Researcher: What surface does the binder cover on this target?

Modeller: The target is a DUF2226 domain-containing protein from Halorubrum. The binder, a helical miniprotein of 94 residues, lies across its N-terminal helix and the neighbouring strands. Every structure here, and every gain, loss or lack of effect, is a computational estimate rather than a measurement.

Researcher: The target sequence is: MDEYHETLGRVASCILSSDDTIRQSRVFQVDGRLYKGYQIVRDNNIINVVSTKESGYINVELTTTLAARLQGIIDEADLERIVKQQQNSINQNIDKSEALDLHLRQELPDLDDESTRAAMEEIEEVVDDTDVRLDWVTYNDSGLLNGFTLYTRLFPESLSIESYDQSVNRISHYGPKVEDGFTNAFGSFLEDIEADDEEVPTGGGDSEEVGQGVGGRGFA

The starting binder is: SEKKEKEIKFFVLADFLLQDDILTKEEIKDYLKKYDIDFLKEFLDALKEYKKGKKDNYLIKYLNIIFDKKGSKKFQKRLKFVIKIAKEVIKELE

Here is the predicted structure of the unmutated complex.
């Protein structure tokens, strides 16, 4: 039995022994490395449990982006309005994907702005004294802030149902707190969108091809 | 239990190999050749039973949660492809 597949078996055993359910399972490549990820749900948080043979550890991750949240709340009427607005602005017919891209580029925070960086530093304080790490997610290669990934690491030699559960609990605990700070600082443009539909769960769940290279690798 | 552990190992391997169009034939062969022939024969039997849709096959319990497209033509083609490769690897190792 391959050592990596034994590690994957122990991860799967932890997930299947918990109340968590697997929403998706994927194998994907990033920079020539083969990854295996389980996307689970805990307390309405979408959490990715991701590993690769080369790293020797497992990441328990939560990713949220403004692009994914916009797509999760937007209805057909909102989308038609955005298309009309963008077509009028550039005096050109464009499709729905192009219109969303332009809209996001106009609304997302600019990483060069001092106010953006100040808010990012304030959000980082939520996890400063923890083993939870925060990586910022940009919108494509644009210099625009799209979201974040929170993660912790599990190590195969200490992996147990208890360490798995603690890691997922930690992400589930801090995920909403960071998301609240992020949304309060950067999510005001979402308030203009119809909100009578149910909100999309956070994380790297439904990838829409408005953005590429988000932190929820293979799930974005 | 030991039976449960084996079932999870087969689930993990099947889940890994059945993902659409991620692994080539040669990559699948390389992964399978890392296992002993007795493990591969049991794995192949488990995949064949899953393909037949036997109600109490343990792989049905786990794989149908993940592959919500179990009735899809594309998934069945992938399943047949992996089964064929496992047969080839077993024959090469004998």
């Amino acid at each position: 039995m391959d050592e990596y597949h034994e590690t994957l078996g122990r991860v799967a055993s932890c997930i299947l022994s918990s109340d968590d359910t697997i929403r998706q399972s994927r194998v994907f490549q990033v920079d020539g490395r083969l990854y295996k990820g389980y996307q689970i749900v805990r307390d309405n948080n979408i959490i990715n449990v991701v590993s690769t043979k080369e790293s020797g550890y497992i990441n328990v991750e939560l990713t949220t982006t403004l692009a994914a949240r916009l797509q999760g709340i937007i209805d057909e009427a909102d989308l038609e309005r955005i298309v009309k607005q963008q077509q009028n602005s550039i005096n050109q017919n464009i499709d729905k994907s192009e219109a969303l891209d332009l809209h996001l580029r106009q609304e997302l925070p600019d990483l060069d702005d001092e106010s953006t960086r100040a808010a990012m530093e304030e959000i980082e304080e939520v996890v400063d004294d923890t083993d939870v790490r925060l990586d910022w997610v940009t919108y494509n290669d644009s210099g625009l802030l799209n979201g974040f990934t929170l993660y912790t690491r599990l190590f195969p030699e200490s992996l147990s149902i208890e360490s798995y559960d603690q890691s997922v609990n930690r992400i589930s605990h801090y995920g909403p707190k960071v998301e609240d700070g992020f949304t309060n600082a950067f999510g005001s443009f979402l308030e203009d969108i119809e909100a009578d539909d149910e909100e999309v769960p956070t994380g790297g769940g439904d990838s829409e091809e408005v953005g590429q290279g988000v932190g929820g690798r293979g799930f974005a | 239990s030991e039976k449960k552990e084996k079932e999870i190992k087969f689930f993990v391997l099947a889940d890994f190999l059945l993902q659409d169009d991620i692994l080539t034939k040669e990559e699948i062969k390389d992964y399978l050749k890392k296992y002993d022939i007795d493990f591969l024969k049991e794995f192949l039997d488990a995949l064949k039973e899953y393909k037949k849709g036997k109600k109490d096959n343990y792989l049905i319990k786990y794989l149908n949660i993940i592959f919500d497209k179990k009735g899809s033509k594309k998934f069945q083609k992938r399943l047949k492809f992996v089964i064929k490769i496992a047969k080839e690897v077993i024959k090469e190792l004998e």

In round one, what do the binder mutations D15E, F16T and Y62I do?

Modeller: Binder D15 hydrogen-bonds to target S25 and forms a salt bridge with K36. F16 rests against target H5, V27, L34 and K36, and Y62 against target L16. The variant is a far poorer predicted binder, so the starting design remains the parent. No reliable pose emerges. Losing two aromatic rings or lengthening the acidic side chain could each spoil the fit.

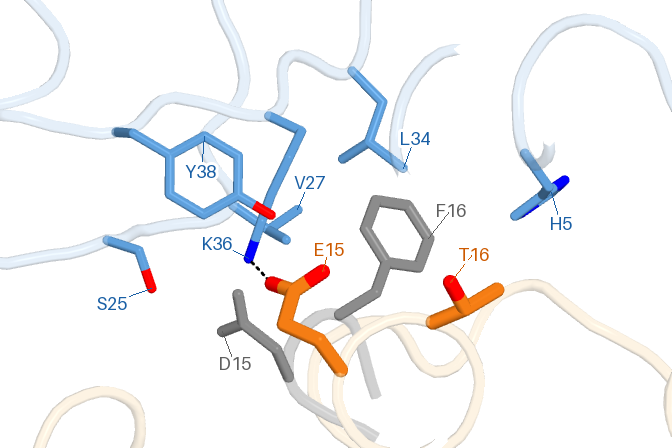
Binder mutations D15E and F16T, with old side chains in gray, new ones in orange, and target residues including H5, S25, V27 and K36 in blue. Dashes in these pictures mark polar contacts in a single prediction; the description keeps to bonds found in a majority of the models.

Researcher: What about Q19N, K54N and D68F?

Modeller: Binder Q19, ending helix 1, hydrogen-bonds to the backbone of target S25 and touches R26 and V27. The binder's loop residues K54 and D68 have no lasting contacts. The set is predicted to be helpful and becomes the parent. N19 keeps the backbone bond and adds another to S25, while binder D20 gains a salt bridge with target R26 and a bond to the V27 backbone. The shorter amide may suit this strand, but no mutation is isolated.

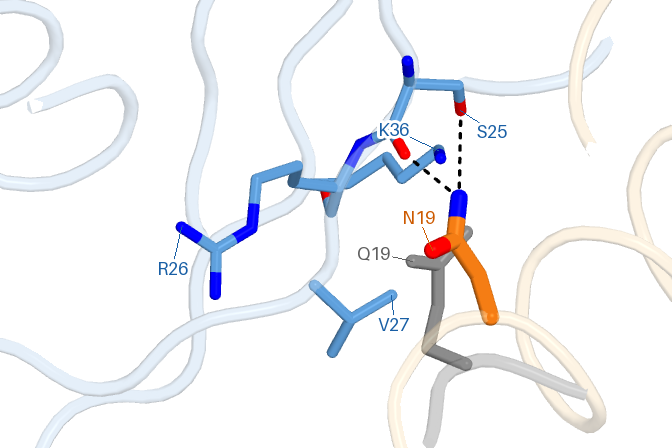
Binder Q19N beside target S25, R26, V27 and K36.

Researcher: And V12I with D20F?

Modeller: Binder V12, in helix 1, touches target L8, and loop residue D20 holds those links to target R26 and V27. The pair outperforms the parent in silico by a wide margin and is carried forward. The pose shifts: I12 lies over target G9 and A12, and F20 nestles among target H5, L8, V27 and K36. Binder K4 now bonds to the backbone of target L16, and binder F11 reaches target I22 and S25, though N19's extra bond and some packing on V27 go. Burying a ring between helix and strands plausibly outweighs the lost polar links, but either mutation could contribute.

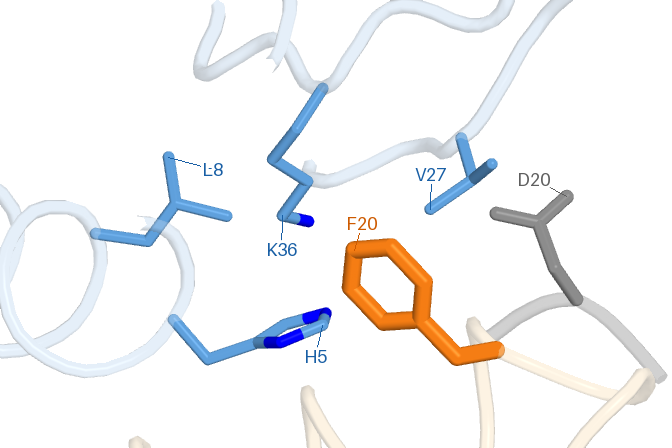
Binder D20F among target H5, L8, V27 and K36, with the old binder laid onto the new pose.

Researcher: How do Y31F and K69N fare?

Modeller: Binder Y31, in helix 2, has no steady contact in this parent, and loop residue K69 sits near the like charge of target R26. The pair is expected to reduce affinity sharply and is dropped. F31 touches target M1, while contacts from binder F11 to target S25 and binder I65 to target Q24 disappear. These small changes do not explain so large a loss.

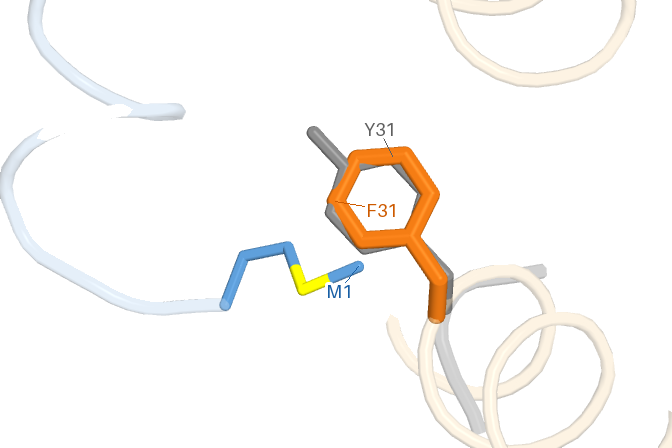
Binder Y31F beside target M1.

Researcher: What happens with L17V and K84E?

Modeller: Neither binder L17, in helix 1, nor K84, in helix 5, consistently touches the target. The variant is a better predicted binder and becomes the parent. The new residues also stay off the interface. Binder K70 gains a bond to the backbone of target S25, binder K69 no longer crowds target R26, and N19 loses its packing on target R26 and V27. Any benefit is presumably indirect.

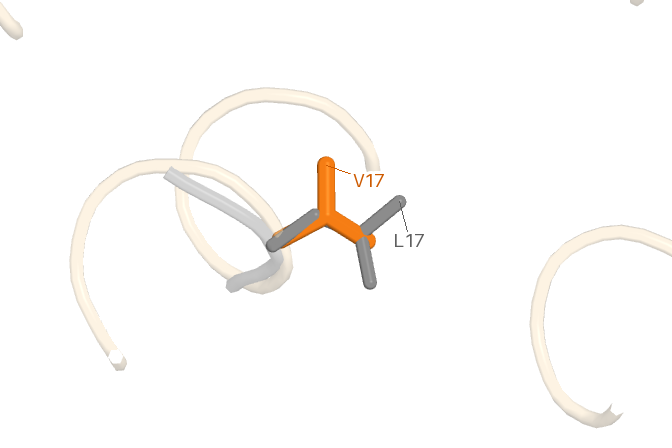
Binder L17V, with no target residue near enough to draw.

Researcher: Round six combines I8M, I66N and F68E. What follows?

Modeller: Binder I8 sits against target S13 and L16, I66 grazes target S25, and F68 now leans on target Q24. The set is predicted to destabilize the complex severely, so the parent stays. There is no dependable pose to inspect. Making two hydrophobic residues polar, or swapping a branched side chain for flexible methionine, may loosen the packing.

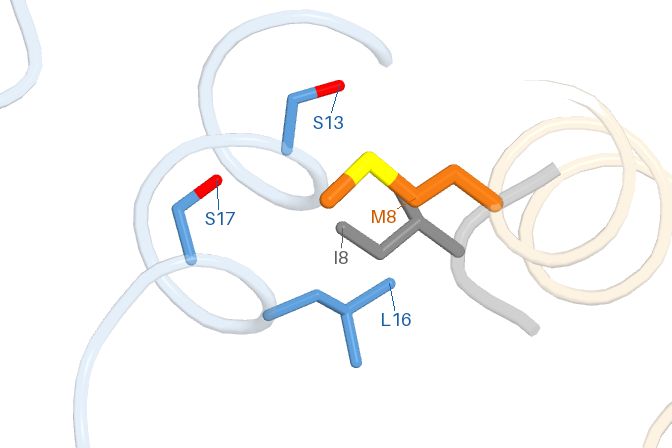
Binder I8M near target S13, L16 and S17.

Researcher: What of A46V, K69N and A86V?

Modeller: These binder positions, in helix 3, a loop and helix 5, have no regular target partner. The mutations are predicted to be harmless but bring no gain, and are not kept. Binder N19 picks up target V27, and K70 loses its bond to target S25. The new side chains remain off the target, which probably explains the tolerance.

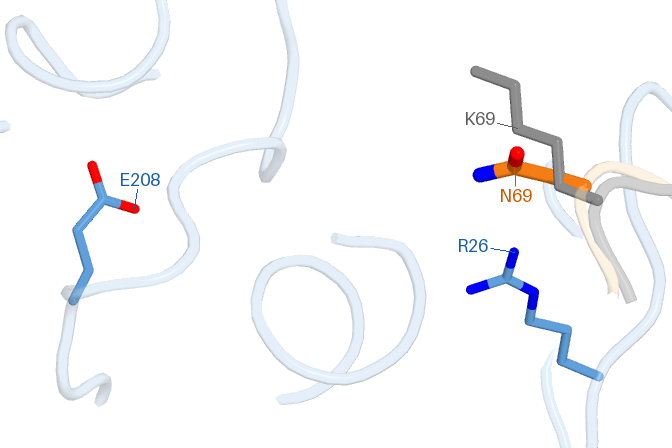
Binder K69N with target R26 and E208.

Researcher: And K69N paired with K3R?

Modeller: Binder K3, early in helix 1, is as disengaged from the target as K69. Predicted affinity is about unchanged, and the parent stands. Neither replacement finds a partner, and arginine preserves the charge at position 3.

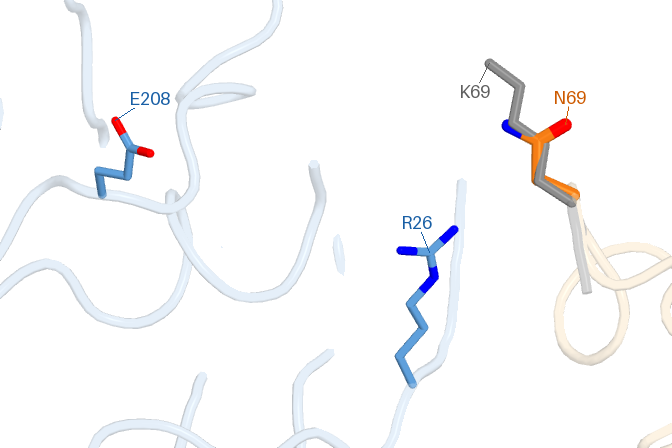
Target R26 and E208 shown with binder K69N.

Researcher: What do I12L, F20K and I65L do?

Modeller: Binder I12 covers target G9 and A12, F20 occupies the patch of target H5, L8, V27 and K36, and I65, in helix 4, meets target I22 and Q24. The variant underperforms badly in silico and is discarded, with no trustworthy pose. Lysine would put a positive charge in a partly hydrophobic site beside target K36, a plausible cause, though the two leucines also alter the shape.

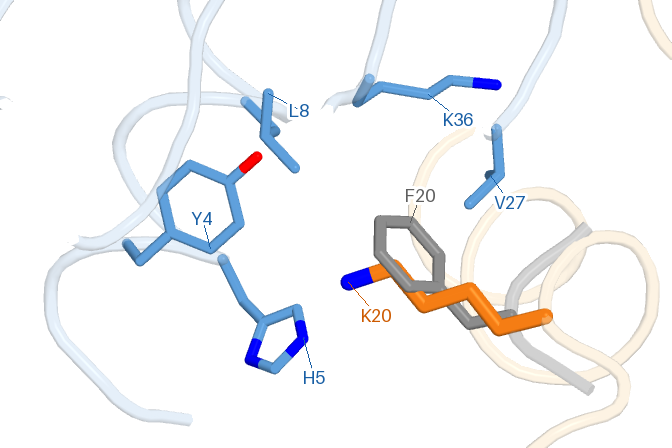
Binder F20K among target Y4, H5, L8, V27 and K36.

Researcher: How about Y31F with K73E?

Modeller: In this parent binder Y31 touches target M1, while K73, in helix 5, has no stable contact. The variant performs on a par in silico and is not adopted. F31 reaches target M1 and H5, and binder F16 gains target L8. However, binder K4 loses its salt bridge to target D19, and Y62 leaves target L16. The gains and losses may cancel.

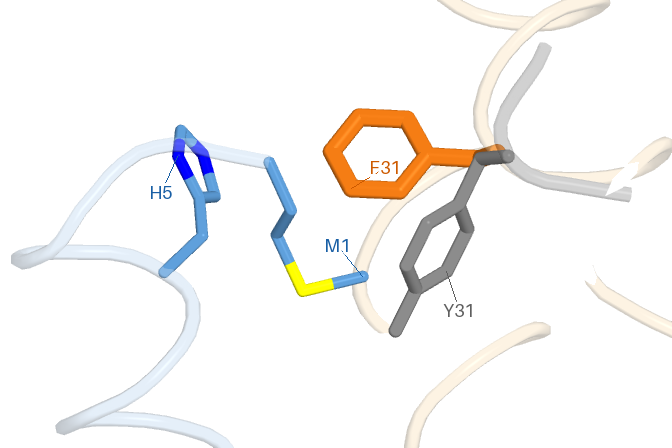
Binder Y31F beside target M1 and H5.

Researcher: And Y31F with K34L?

Modeller: Both lie in binder helix 2, where Y31 rests on target M1 and K34 only brushes it. The pair is predicted to be harmless, with no advantage, so the parent is retained. Both new residues contact M1, F31 adds target H5, and F16 again reaches target L8. Extra hydrophobic contact at a possibly mobile chain end seems to be worth little.

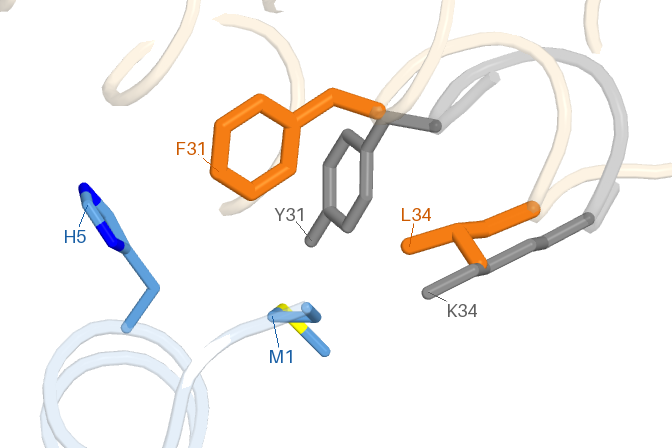
Binder Y31F and K34L near target M1 and H5.

Researcher: Round twelve has I8T, I12L and F20G. What is predicted?

Modeller: Binder I8 and I12 line the target helix, at S13 and L16 and at G9 and A12, while F20 spans target H5, L8, V27 and K36. The set is predicted to be very harmful and is rejected. In a shifted pose, T8 keeps only target S13, L12 moves to target L8, and G20 scarcely reaches target V27. Binder K4 loses both its polar links. Removing so much nonpolar surface is the likely cost, though it cannot be assigned to one position.

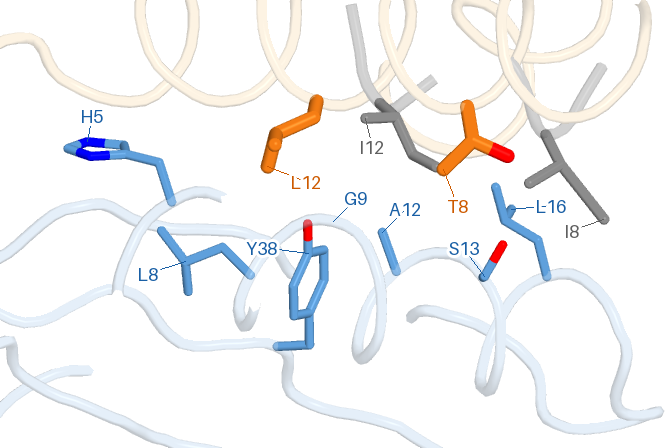
Binder I12L and I8T facing target residues including L8, G9, A12, S13 and L16.

Researcher: What about F11L and I12S?

Modeller: Binder F11 touches target A12, L16, I22, S25 and Y38, and its neighbour I12 covers target G9 and A12. This is a much poorer predicted binder, and the parent is kept. No convincing pose is found. Leucine may be too small to span helix and strands, and serine offers little hydrophobic surface.

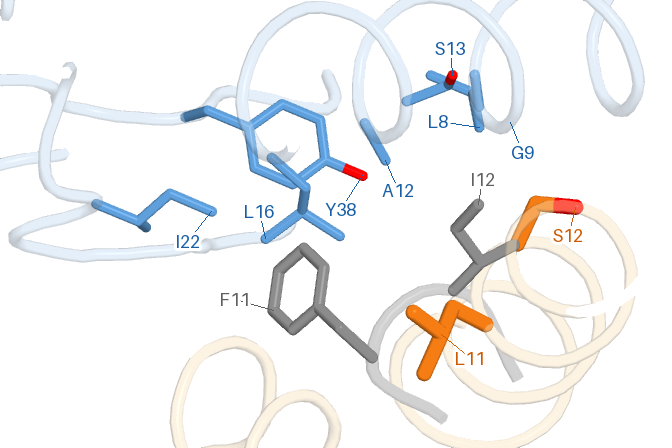
Binder F11L and I12S with target residues including G9, A12, L16, I22 and Y38.

Researcher: What comes of Y31F with K33R?

Modeller: Binder Y31 contacts target M1, and K33, on the same helix, has no steady partner. Expected affinity stays about level, and neither mutation is retained. F31 again adds target H5 and F16 adds target L8, while the K4 salt bridge goes. The Y31 hydroxyl appears dispensable in this parent.

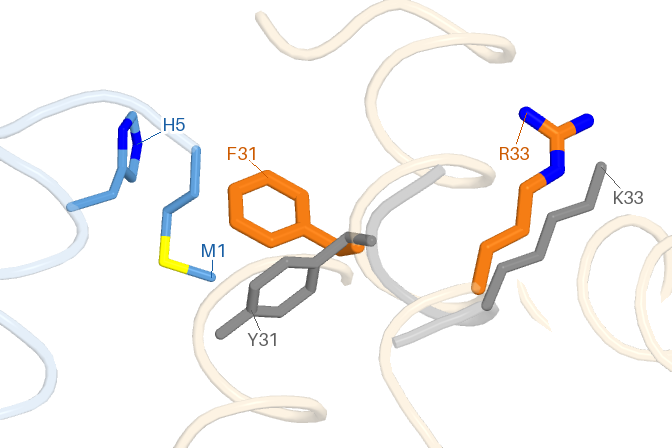
Binder Y31F and K33R with target M1 and H5.

Researcher: And F16V with K69N?

Modeller: Binder F16, in helix 1, lies against target H5, and K69 is free. The variant underperforms heavily in silico and is set aside. V16 hardly reaches H5, binder I12 loses target A12, and K4 and K70 each lose a polar link, despite new contacts elsewhere. Since this parent tolerates K69N in two other rounds, the missing ring is the likelier cause, although round four's unexplained loss also involves K69N.

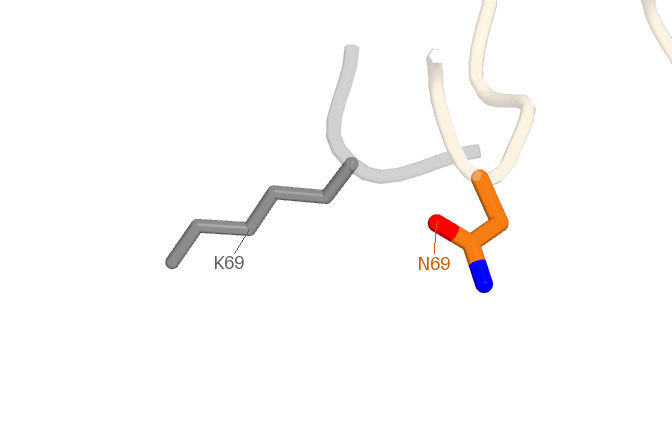
Binder K69N, with the old binder laid onto the new pose and no target residue near enough to draw.

Researcher: How do N19L and K70F turn out?

Modeller: Binder N19 and loop residue K70 both hydrogen-bond to the backbone of target S25, and K70 also lies along target R26. The pair is expected to reduce affinity greatly, so the parent holds. L19 touches S25 and R26 without bonding, and F70 has no lasting contact. Neither side chain can form those hydrogen bonds, which probably leaves the strand's backbone short of partners.

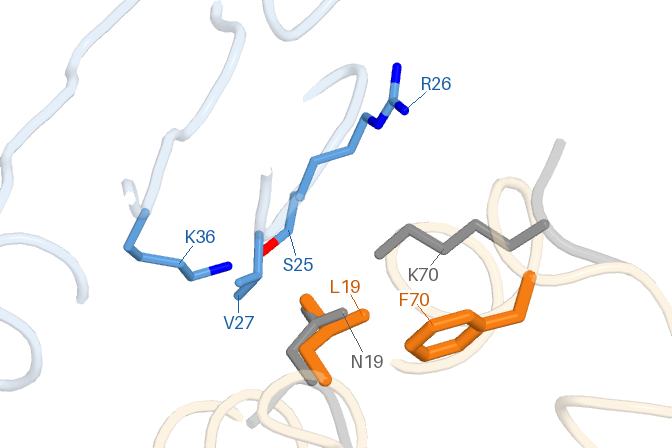
Binder N19L and K70F near target S25, R26, V27 and K36.

Researcher: What about N19Q and F68S?

Modeller: Binder N19 makes that bond to target S25, and F68 rests on target Q24. The variant is a comparable predicted binder and does not replace the parent. Q19 keeps the bond and adds target R26 and V27, S68 skims R26, and the K70 bond and K4 salt bridge go. Either amide seems to serve, which cautions against crediting round two to Q19N or D68F alone.

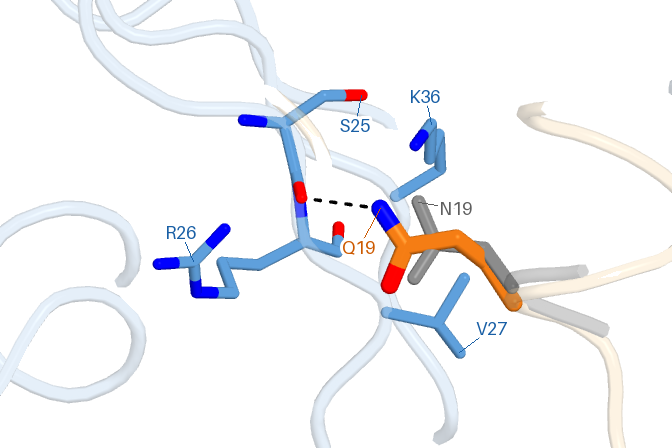
Binder N19Q beside target S25, R26, V27 and K36.

Researcher: Which design is best overall?

Modeller: The parent from round five, a far better predicted binder than the start. It carries V12I, L17V, Q19N, D20F, K54N, D68F and K84E.

Its sequence is: SEKKEKEIKFFILADFVLNFDILTKEEIKDYLKKYDIDFLKEFLDALKEYKKGNKDNYLIKYLNIIFFKKGSKKFQKRLKFVIEIAKEVIKELE

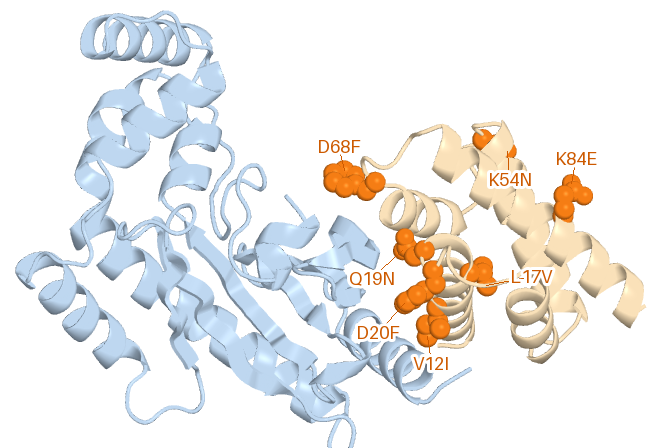
The final complex, with the target pale blue, the binder pale orange, and side chains that differ from the start as orange spheres.

Researcher: So what does this target want from a binder?

Modeller: The predictions favor a hydrophobic face on binder helix 1 and the following loop: isoleucines at 8 and 12 against the target helix, F16 on target H5, and F11 and F20 bridging helix and strands. Beside that face they favor polar partners, with binder D15 meeting target S25 and K36, and an amide at 19 bonding to the S25 backbone. Binder Y62 and I65 add packing at the rim, while the K4 salt bridge and K70 bond can be lost without evident cost.

Because the mutations come in groups, these preferences are inferences. They argue against shrinking the central rings, placing polar residues at binder positions 8, 12 or 20, or making both 19 and 70 hydrophobic. Extra packing around target M1 brings no predicted reward.